Review of a minibinder against a bacterial SegE-like GIY-YIG protein

The starting design was a helical minibinder of 65 residues, with its first and third helices lying against a lysine-rich set of strands and nearby loops. Its target was a bacterial putative endonuclease, a SegE-like GIY-YIG domain-containing protein. All structures here were computed, and each reported change in binding is a prediction about the variant's interface, with nothing measured.

Target sequence, possibly one domain of the protein: MNWTYQNEEITGISDFPNETFGFIYRVIHIPSGKAYIGKKVLQHTRKVKLTKKELAEYEGVVGRRPSYRLAVKESDWQTYWGSNKYLKELMKEEPLDNFERQIIACAPTKKLLTYYEVKYQMIYQVLEKPDEFFNDNILGKFFTKDFD

Starting binder: SEEEEYAAQRAEDEAEAEAGLASGEYSEIQKKYLRQILALVKNPYLEYYDIVEDVAELQQKVADN

The predicted pose of the binder on its target:
Amino acid sequence: MNWTYQNEEITGISDFPNETFGFIYRVIHIPSGKAYIGKKVLQHTRKVKLTKKELAEYEGVVGRRPSYRLAVKESDWQTYWGSNKYLKELMKEEPLDNFERQIIACAPTKKLLTYYEVKYQMIYQVLEKPDEFFNDNILGKFFTKDFD
Amino acid sequence: SEEEEYAAQRAEDEAEAEAGLASGEYSEIQKKYLRQILALVKNPYLEYYDIVEDVAELQQKVADN
């Protein structure tokens, strides 16, 4: 099932609001009703191995030579279903029709994307509702077990 | 896969920074940047796709100094 945002299918970069850096999502395991709240960037920096021609450009340069260069490419957001380990394990053993993925907010910058992830995780109370959410931490600082 | 590629890049960045600190070849400013790289790549609550640009910037700062 494709990503949806405000009940519309999102199939390419042009379907996002202008200047979208990334999005906050909800992935739902329909049979259990459990969900995961996460973030995904639309593009990210990758390391690409330098060719022999590119390495030759550093001949005679004093100091450390890089073994790679940075390239920006479109992320795997179109095929992405979240990073949660338990959700991934369910997806290995169940058909994709058992899952739904929704974009709940778009952010124009990396900093705002991080802020919105925390905001929505707290609004949904993902740590307080362990029967409803796969999330087990916020920022690596607050944990589901803190609410025992 | 993209996830596997990032895990390999993360492991390489960690090993490179640790080797650099052990080598004795870097200034105190360069060692500061190497330690900052380690703080990012060793934190299990940071996904690599969130930190790759920061790591690359720190690696460039090591090269520039």
């Amino acid at each position: 099932m494709n990503w949806t945002y405000q009940n519309e299918e999102i199939t390419g970069i042009s379907d996002f609001p202008n200047e979208t850096f990334g999005f906050i999502y909800r992935v739902i395991h329909i049979p259990s009703g459990k969900a995961y709240i996460g973030k995904k960037v639309l593009q990210h920096t990758r390391k690409v191995k330098l060719t022999k021609k590119e390495l030759a450009e550093y001949e005679g340069v004093v100091g450390r030579r890089p073994s790679y260069r940075l390239a920006v490419k479109e992320s795997d957001w179109q095929t992405y279903w979240g990073s949660n380990k338990y959700l991934k394990e369910l997806m290995k053993e169940e058909p994709l029709d058992n899952f739904e993925r929704q974009i709940i907010a778009c952010a124009p910058t990396k900093k705002l994307l991080t802020y919105y992830e925390v905001k929505y995780q707290m609004i949904y109370q993902v740590l307080e509702k362990p029967d409803e959410f796969f999330n087990d931490n916020i920022l690596g600082k607050f944990f589901t077990k803190d609410f025992d | 896969s993209e996830e596997e590629e990032y895990a390999a890049q993360r492991a390489e960045d960690e090993a490179e920074a640790e080797a650099g600190l052990a080598s004795g070849e870097y200034s105190e400013i360069q060692k500061k940047y190497l330690r900052q790289i380690l703080a990012l790549v060793k934190n299990p609550y940071l996904e690599y796709y969130d930190i790759v640009e920061d790591v690359a910037e720190l690696q460039q700062k090591v090269a520039d100094n």

Residues below belong to the binder unless labelled as the target's. On the first helix, Glu2 and Tyr6 hydrogen-bonded to target His44, Gln9 bonded to the backbone of target Lys47, and Glu3, Glu5 and Asp13 formed salt bridges with target Lys88, Arg46 and Lys47, respectively. Tyr45, in a loop, rested on target Asn137, Gly140 and Phe143. The third helix ran from target Lys39 and Val41, past target Thr45, to target Tyr68 and Leu70. This design was the first baseline, the running best against which each candidate was judged.

The first candidate combined Glu5Trp and Asp50Glu. Glu5 had paired with target Arg46, while Asp50 had paired with target Lys39 and bonded through its backbone to target Lys110. The modelled interaction was about the same, and the baseline stayed. Trp5 lay against the arginine and Glu50 only grazed the target. New salt bridges from Glu53 to target Lys110 and from Glu57 to target Arg64 may have offset those lost.

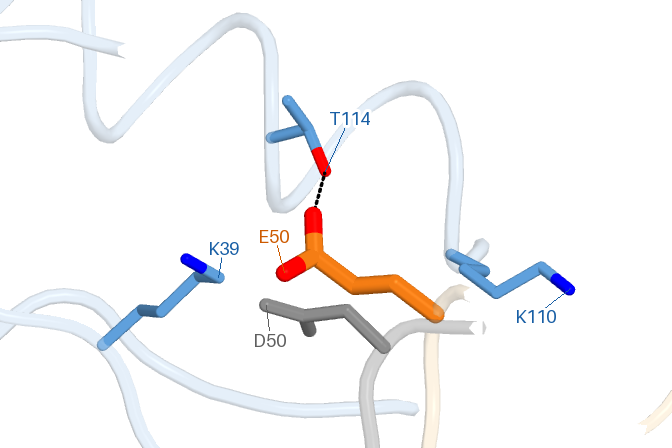
Asp50Glu beside target Lys39, Lys110 and Thr114, with the old side chain gray, the new one orange and target residues blue. These views use one predicted model apiece and draw its polar contacts as dashes; the description keeps to bonds found in a majority of the models.

Next came Tyr49Glu and Gln59Ile, both on the third helix. Tyr49 had rested on target Val41, and Gln59 had hydrogen-bonded to target Lys47 and Tyr68. The modelled interaction became much stronger, and both edits entered the baseline. Glu49 formed a salt bridge with target Lys39, Ile59 packed against the glutamine's former partners, and Glu12 reached target Lys49. An acid plausibly suited the lysines at one end and a hydrocarbon the aromatic ring at the other, but their shares could not be separated.

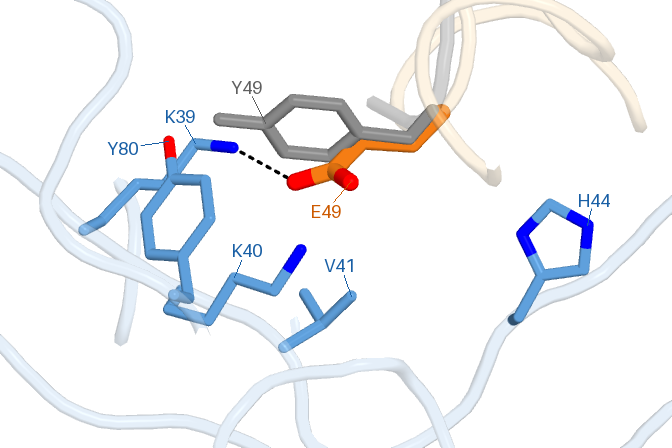
Tyr49Glu among target Lys39, Lys40, Val41 and His44.

Glu2Ala was then paired with Glu49Phe. Glu2 had formed a salt bridge with target Lys40 while lying against target His44, Ser75 and Asp76, and Glu49 had paired with target Lys39. A much weaker modelled interaction followed, and neither edit was kept. The binder could not be placed reliably, so there were no new contacts to read. Removing both acids from beside neighbouring lysines is one possible cause.

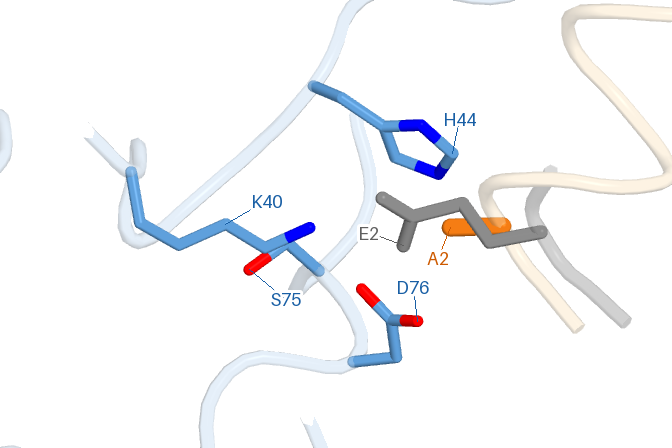
Glu2Ala with target Lys40, His44, Ser75 and Asp76.

Glu12Arg and Asp64Ser changed acids that had paired with target Lys49 and Arg64, respectively. The modelled interaction weakened, leaving the baseline in place. Arg12 only brushed target Tyr68, Ser64 found no lasting partner, and Glu49 lost its bridge to target Lys39. Shedding negative charge probably made the binder a poorer match for this basic surface.

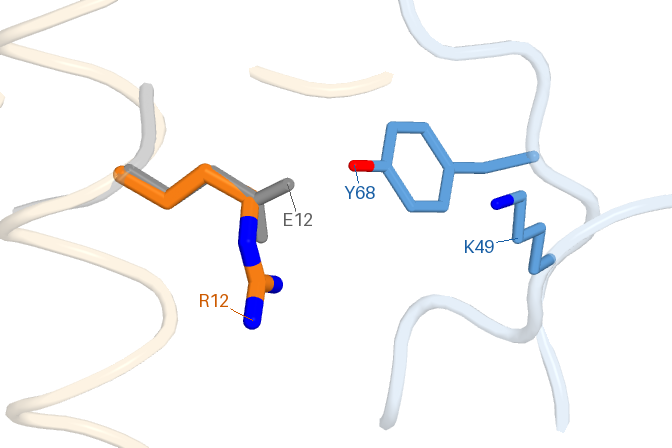
Glu12Arg near target Lys49 and Tyr68.

Another candidate carried Glu2Gln and Ile59Met. Glu2 had bridged to target Lys40 but also sat near the like charge of target Asp76, and Ile59 had lain on target Lys47 and Tyr68. There was little change in the modelled interaction, and the baseline stood. Gln2 gave up the bridge and added a hydrogen bond to the aspartate, while Met59 kept the same partners. Both may have been roughly even trades.

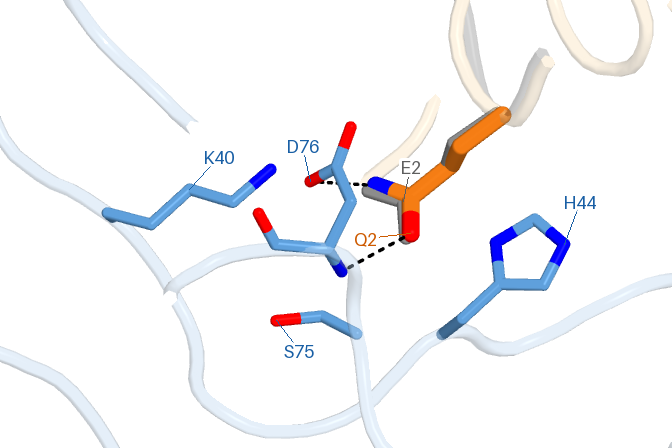
Glu2Gln beside target Lys40, His44, Ser75 and Asp76.

Glu2Gln appeared again with Tyr6Asp. Glu2 had sat between target Lys40 and Asp76, and Tyr6 had packed and hydrogen-bonded against target His44 and Thr45. The modelled interaction grew stronger, making this the new baseline. Gln2 again bonded to target Asp76, Asp6 kept only a hydrogen bond to target His44, and Glu47 gained one to target Ser83. The pair may have relieved repulsion at position 2 while preserving the binder's overall negative charge, though neither edit was tested alone.

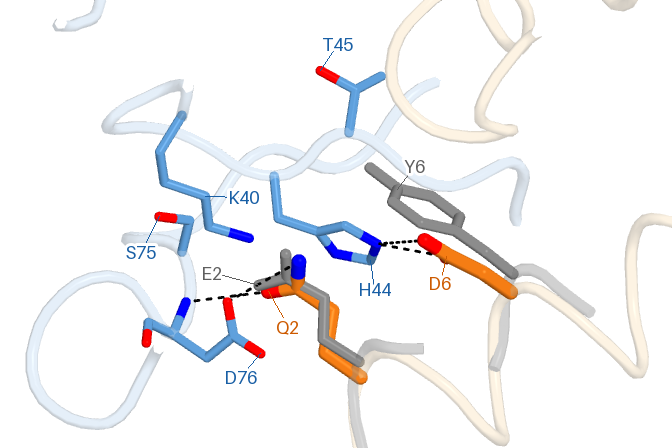
Glu2Gln and Tyr6Asp with target Lys40, His44, Thr45 and Asp76.

Gln2Ile and Ala63Val altered opposite ends of the binder. Gln2 had hydrogen-bonded to the side chain and backbone of target Asp76, whereas Ala63 had hardly reached target Ser67. This weakened the modelled interaction, and the edits were dropped. Ile2 packed in the same place and also met target Lys73, while Val63 only skimmed target Arg65. Isoleucine's side chain cannot hydrogen-bond, which may account for some of the loss.

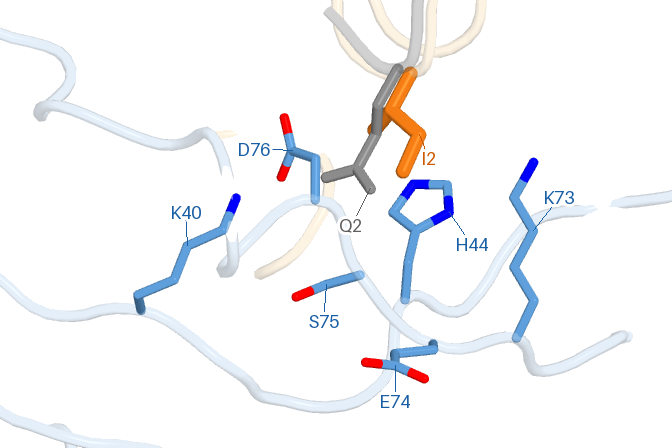
Gln2Ile among target His44, Lys73, Ser75 and Asp76.

Gln2Thr came with Val52Tyr, changing the partner of target Asp76 and a valine that had rested on target Thr45 and Lys47. The modelled interaction was much weaker, so the baseline held. Thr2 still hydrogen-bonded to the aspartate, and Tyr52 touched only target Thr45. Glu5, Glu49 and Asp50 lost their links to target Arg46, Lys40 and Lys110, respectively. A bulky ring at position 52 may have disturbed the helix's seating, but the threonine could also have contributed.

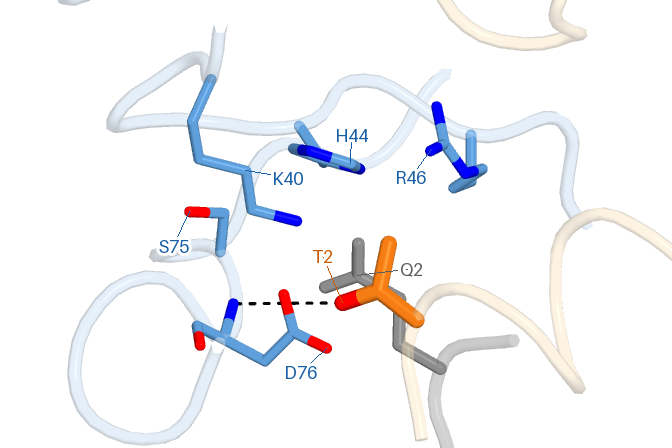
Gln2Thr near target His44, Ser75 and Asp76.

Gln9Glu and Lys42Glu followed. Gln9 had lain against target Lys47 and bonded to its backbone, while Lys42, on the second helix, had no regular partner. The candidate gave a much weaker modelled interaction and was set aside. No dependable placement emerged, so contacts could not explain the result. Glutamate lacks glutamine's side-chain hydrogen-bond donor, which might matter at position 9; extra negative charge was evidently no guarantee of improvement.

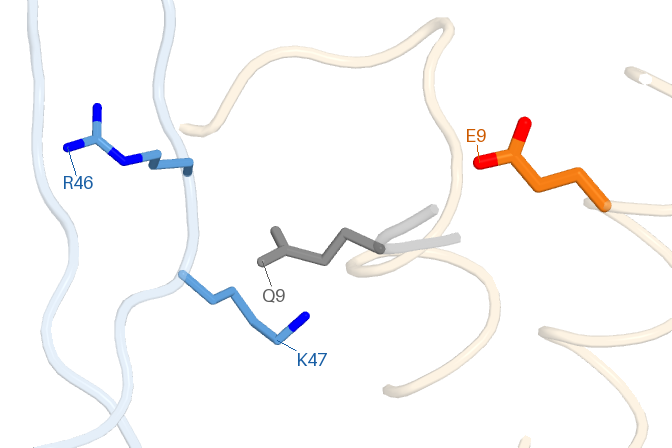
Gln9Glu laid onto the earlier design's pose, with target Arg46 and Lys47.

On the first helix, Glu5Asp and Glu12Arg replaced the salt-bridge partners of target Arg46 and Lys49. The modelled interaction got weaker, and neither edit was retained. Asp5 scarcely reached the target arginine, and Arg12 made no persistent contact. Aspartate was probably too short for the first bridge, and arginine had the opposite charge to that needed for the second.

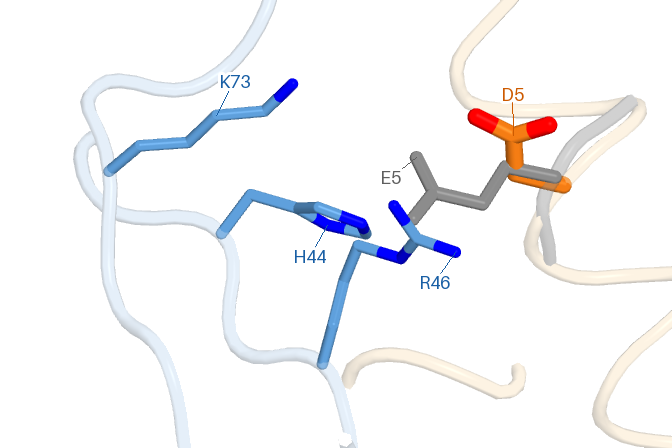
Glu5Asp beside target His44, Arg46 and Lys73.

On the third helix, Ala56Tyr was combined with Ile59Leu. Ala56 had touched target Lys47, and Ile59 had touched target Lys47 and Tyr68. The modelled interaction strengthened, and both edits joined the baseline. Tyr56 spread across target Lys47, Tyr68, Arg69 and Leu70, Leu59 kept the isoleucine's partners, and Glu16 gained a hydrogen bond to target Tyr68. The ring likely covered strand surface beyond alanine's reach, although leucine's shape may have helped too.

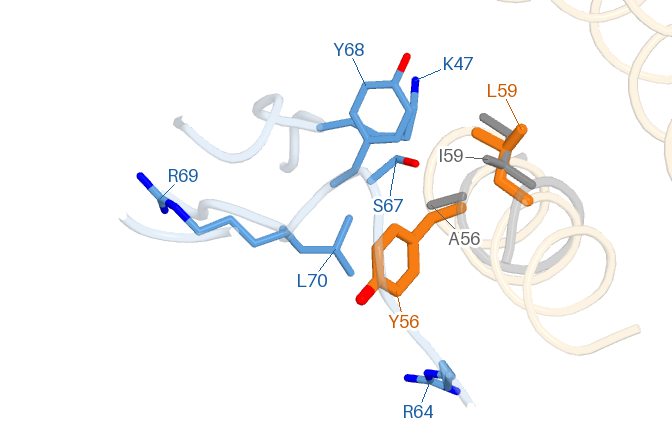
Ala56Tyr and Ile59Leu with target Lys47, Tyr68, Arg69 and Leu70.

Gln9Ala and Glu49Asp both shortened side chains. Gln9 had bonded to the backbone of target Lys47, and Glu49 had bridged to target Lys39 and Lys40 while touching target Val41. The modelled interaction held about level, and the baseline was unchanged. Ala9 lost contact and Asp49 kept only the valine, but Glu53 paired with target Lys110. Either that bridge compensated, or the lost bonds mattered less than they appeared to.

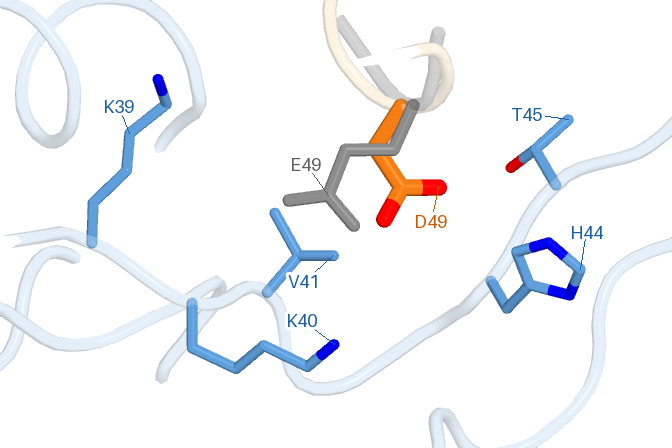
Glu49Asp among target Lys39, Lys40 and Val41.

Gln2Ile was next joined by Tyr56Arg. Gln2 had bonded to target Asp76, and Tyr56 had covered target Lys47 and the strand from target Tyr68 to Leu70. The result was a much weaker modelled interaction, and the edits were discarded. Ile2 lost the hydrogen bonds, Arg56 lay along target Pro66, Tyr68 and Leu70, and the binder shifted, breaking the bond from Tyr48 to target Lys47. A positive charge near that lysine may have compounded the loss at position 2.

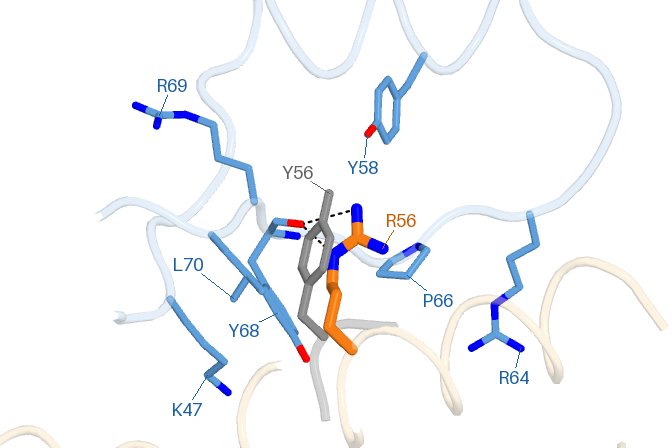
Tyr56Arg near target Lys47, Pro66, Tyr68, Arg69 and Leu70.

Glu12Gln and Asp13Thr neutralised the acids paired with target Lys49 and Lys47. The modelled interaction came out weaker, and the baseline remained. Gln12 hydrogen-bonded to target Tyr68 and Thr13 to target Lys47, which no longer packed against Val52 or Tyr56. Neutral hydrogen bonds seemed a poor substitute for charge pairs, which may also have held that lysine in position.

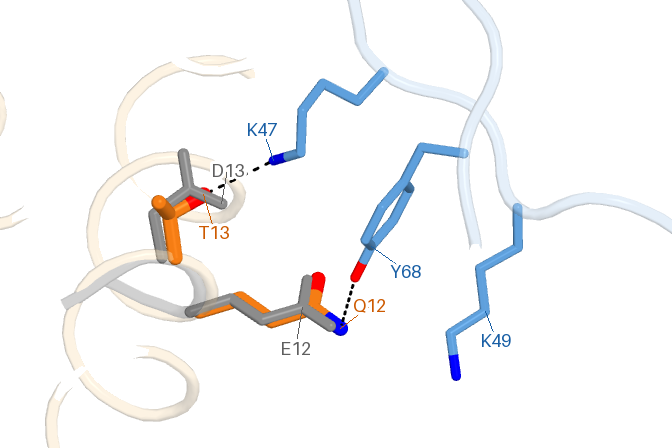
Glu12Gln and Asp13Thr beside target Lys47, Lys49 and Tyr68.

Asp13Gln and Leu59Val changed a salt-bridge partner of target Lys47 and a leucine lying on target Lys47 and Tyr68. Together they weakened the modelled interaction and were not kept. Gln13 turned to target Tyr68, which Val59 hardly reached. Glu12 switched from target Lys49 to target Lys47, and Glu16 and Tyr48 lost their hydrogen bonds to the target. Both the missing charge and valine's shorter reach were plausible causes.

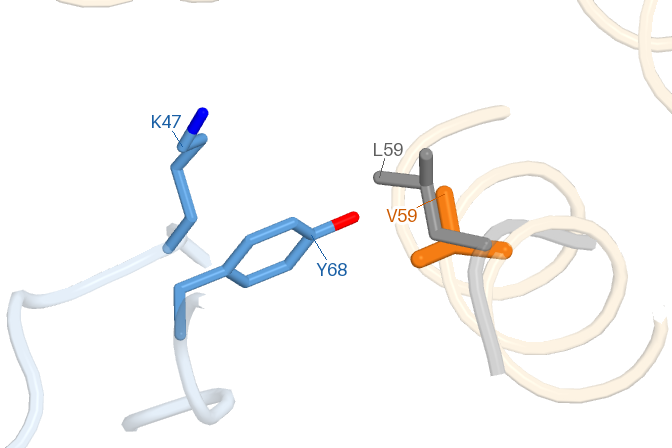
Leu59Val with target Lys47 and Tyr68.

Asp6Tyr restored a starting residue, alongside Gln60Leu. Asp6 had bonded to target His44, and Gln60 had only skirted target Arg64, Pro66, Ser67 and Tyr68. The modelled interaction became weaker, so the baseline stayed. Tyr6 regained its packing on target His44 and Thr45, and Leu60 met target Pro66, but Glu16, Tyr48 and Glu49 lost polar links. The result fitted a preference for aspartate over tyrosine at position 6, despite its sparser contacts, without isolating it.

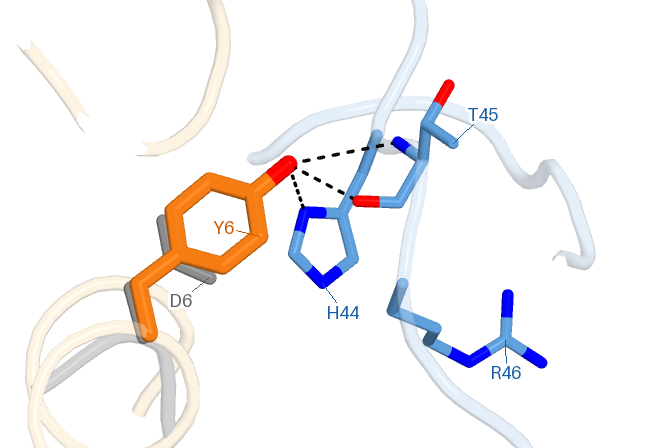
Asp6Tyr near target His44, Thr45 and Arg46.

Gln2Lys and Glu16Asp replaced residues hydrogen-bonded to target Asp76 and Tyr68, respectively. The modelled interaction weakened greatly, and neither edit went forward. Lys2 touched target His44 but sat near the like charge of target Lys40, without pairing with the aspartate. Asp16 had no stable contact, and the binder shifted, costing Asp6, Gln9 and Glu12 their polar links. Repulsion and a shortened acid may together have unseated the first helix.

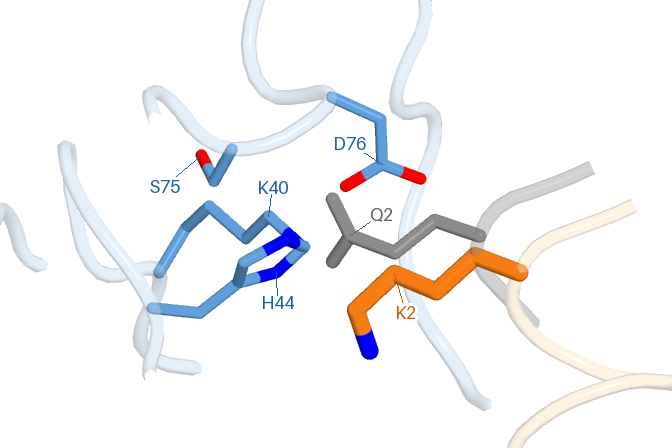
Gln2Lys among target Lys40, His44, Ser75 and Asp76.

Gln2Glu and Tyr56Ala were both reversions. Gln2 had bonded to target Asp76, and Tyr56 had spanned target Lys47, Tyr68, Arg69 and Leu70. A weaker modelled interaction left the baseline intact. Glu2 recovered its bridge to target Lys40, which Glu49 lost, and again sat near the aspartate's like charge. Ala56 touched only target Lys47. Lost ring packing was the likelier cause, since exchanging glutamate and glutamine had earlier been part of a neutral pair.

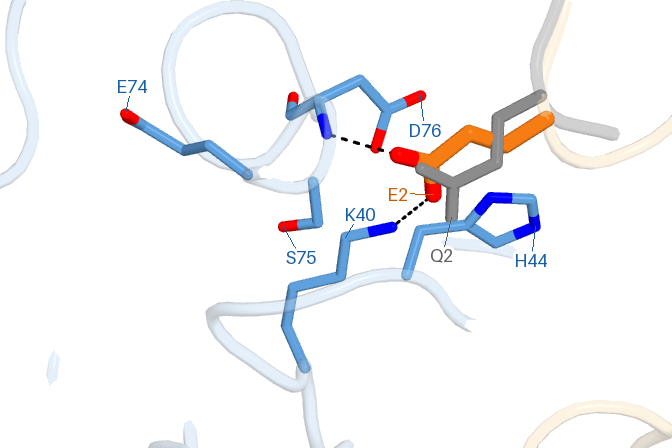
Gln2Glu beside target Lys40, His44, Ser75 and Asp76.

Tyr48Trp was tried with Leu59Met. Tyr48 had hydrogen-bonded to target Lys47, and Leu59 had rested on that lysine and target Tyr68. The modelled interaction got weaker, and the edits were left out. Trp48 made no sustained contact, Met59 kept only the lysine, and Glu12 and Glu49 lost bridges to target Lys49 and Lys39. Methionine had seemed tolerable in an earlier pair, which tentatively points to the missing tyrosine hydroxyl.

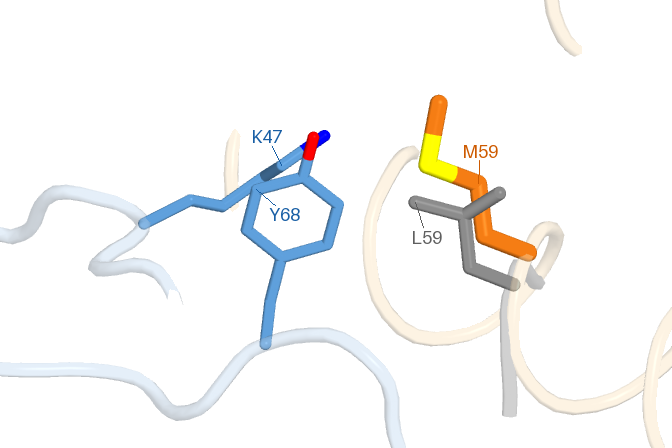
Leu59Met with target Lys47 and Tyr68.

The best design overall was the candidate that introduced Ala56Tyr and Ile59Leu. It differed from the start by Glu2Gln, Tyr6Asp, Tyr49Glu, Ala56Tyr and Gln59Leu. Its modelled interaction was much stronger than the starting design's, and its interface was predicted with confidence.

Final binder: SQEEEDAAQRAEDEAEAEAGLASGEYSEIQKKYLRQILALVKNPYLEYEDIVEDVYELLQKVADN

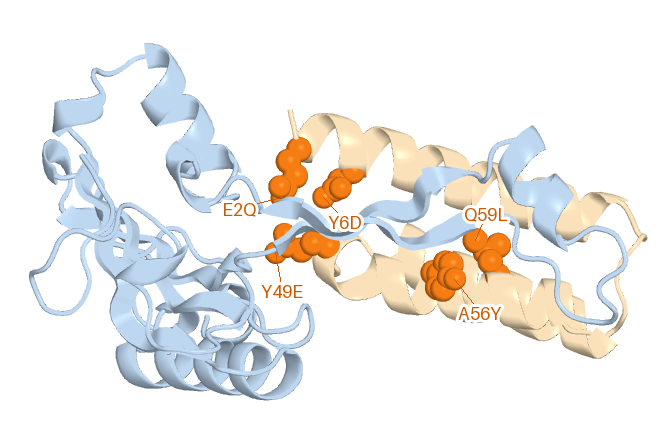
The whole final complex, with the target pale blue, the binder pale orange and the side chains that differ from the start as orange spheres.

The predictions favored a binder that surrounded target Lys47 and Tyr68 with both packing and polar partners. Tyrosine at 56, leucine at 59 and a compact valine at 52 supplied the packing, while Asp13, Glu16 and Tyr48 supplied the polar bonds. Around that centre they favored acids within reach of target lysines, particularly at 12 and 49, although the shorter aspartate at 49 was tolerated. Near target His44 and Asp76, the preferred combination was glutamine at 2 with aspartate at 6. Glu3 and Tyr45 also made contacts but were never varied.

Because edits came in pairs, the cautions for single positions are inferences. The predictions went against candidates with positive charge at 2, 12 or 56, a nonpolar residue at 2, neutral residues at 12 and 13, larger rings at 48 or 52, or shortened side chains at 16, 56 or 59. They also went against adding acids at 9 and 42 together, so negative charge looked most useful where a basic or hydrogen-bonding target side chain was there to meet it.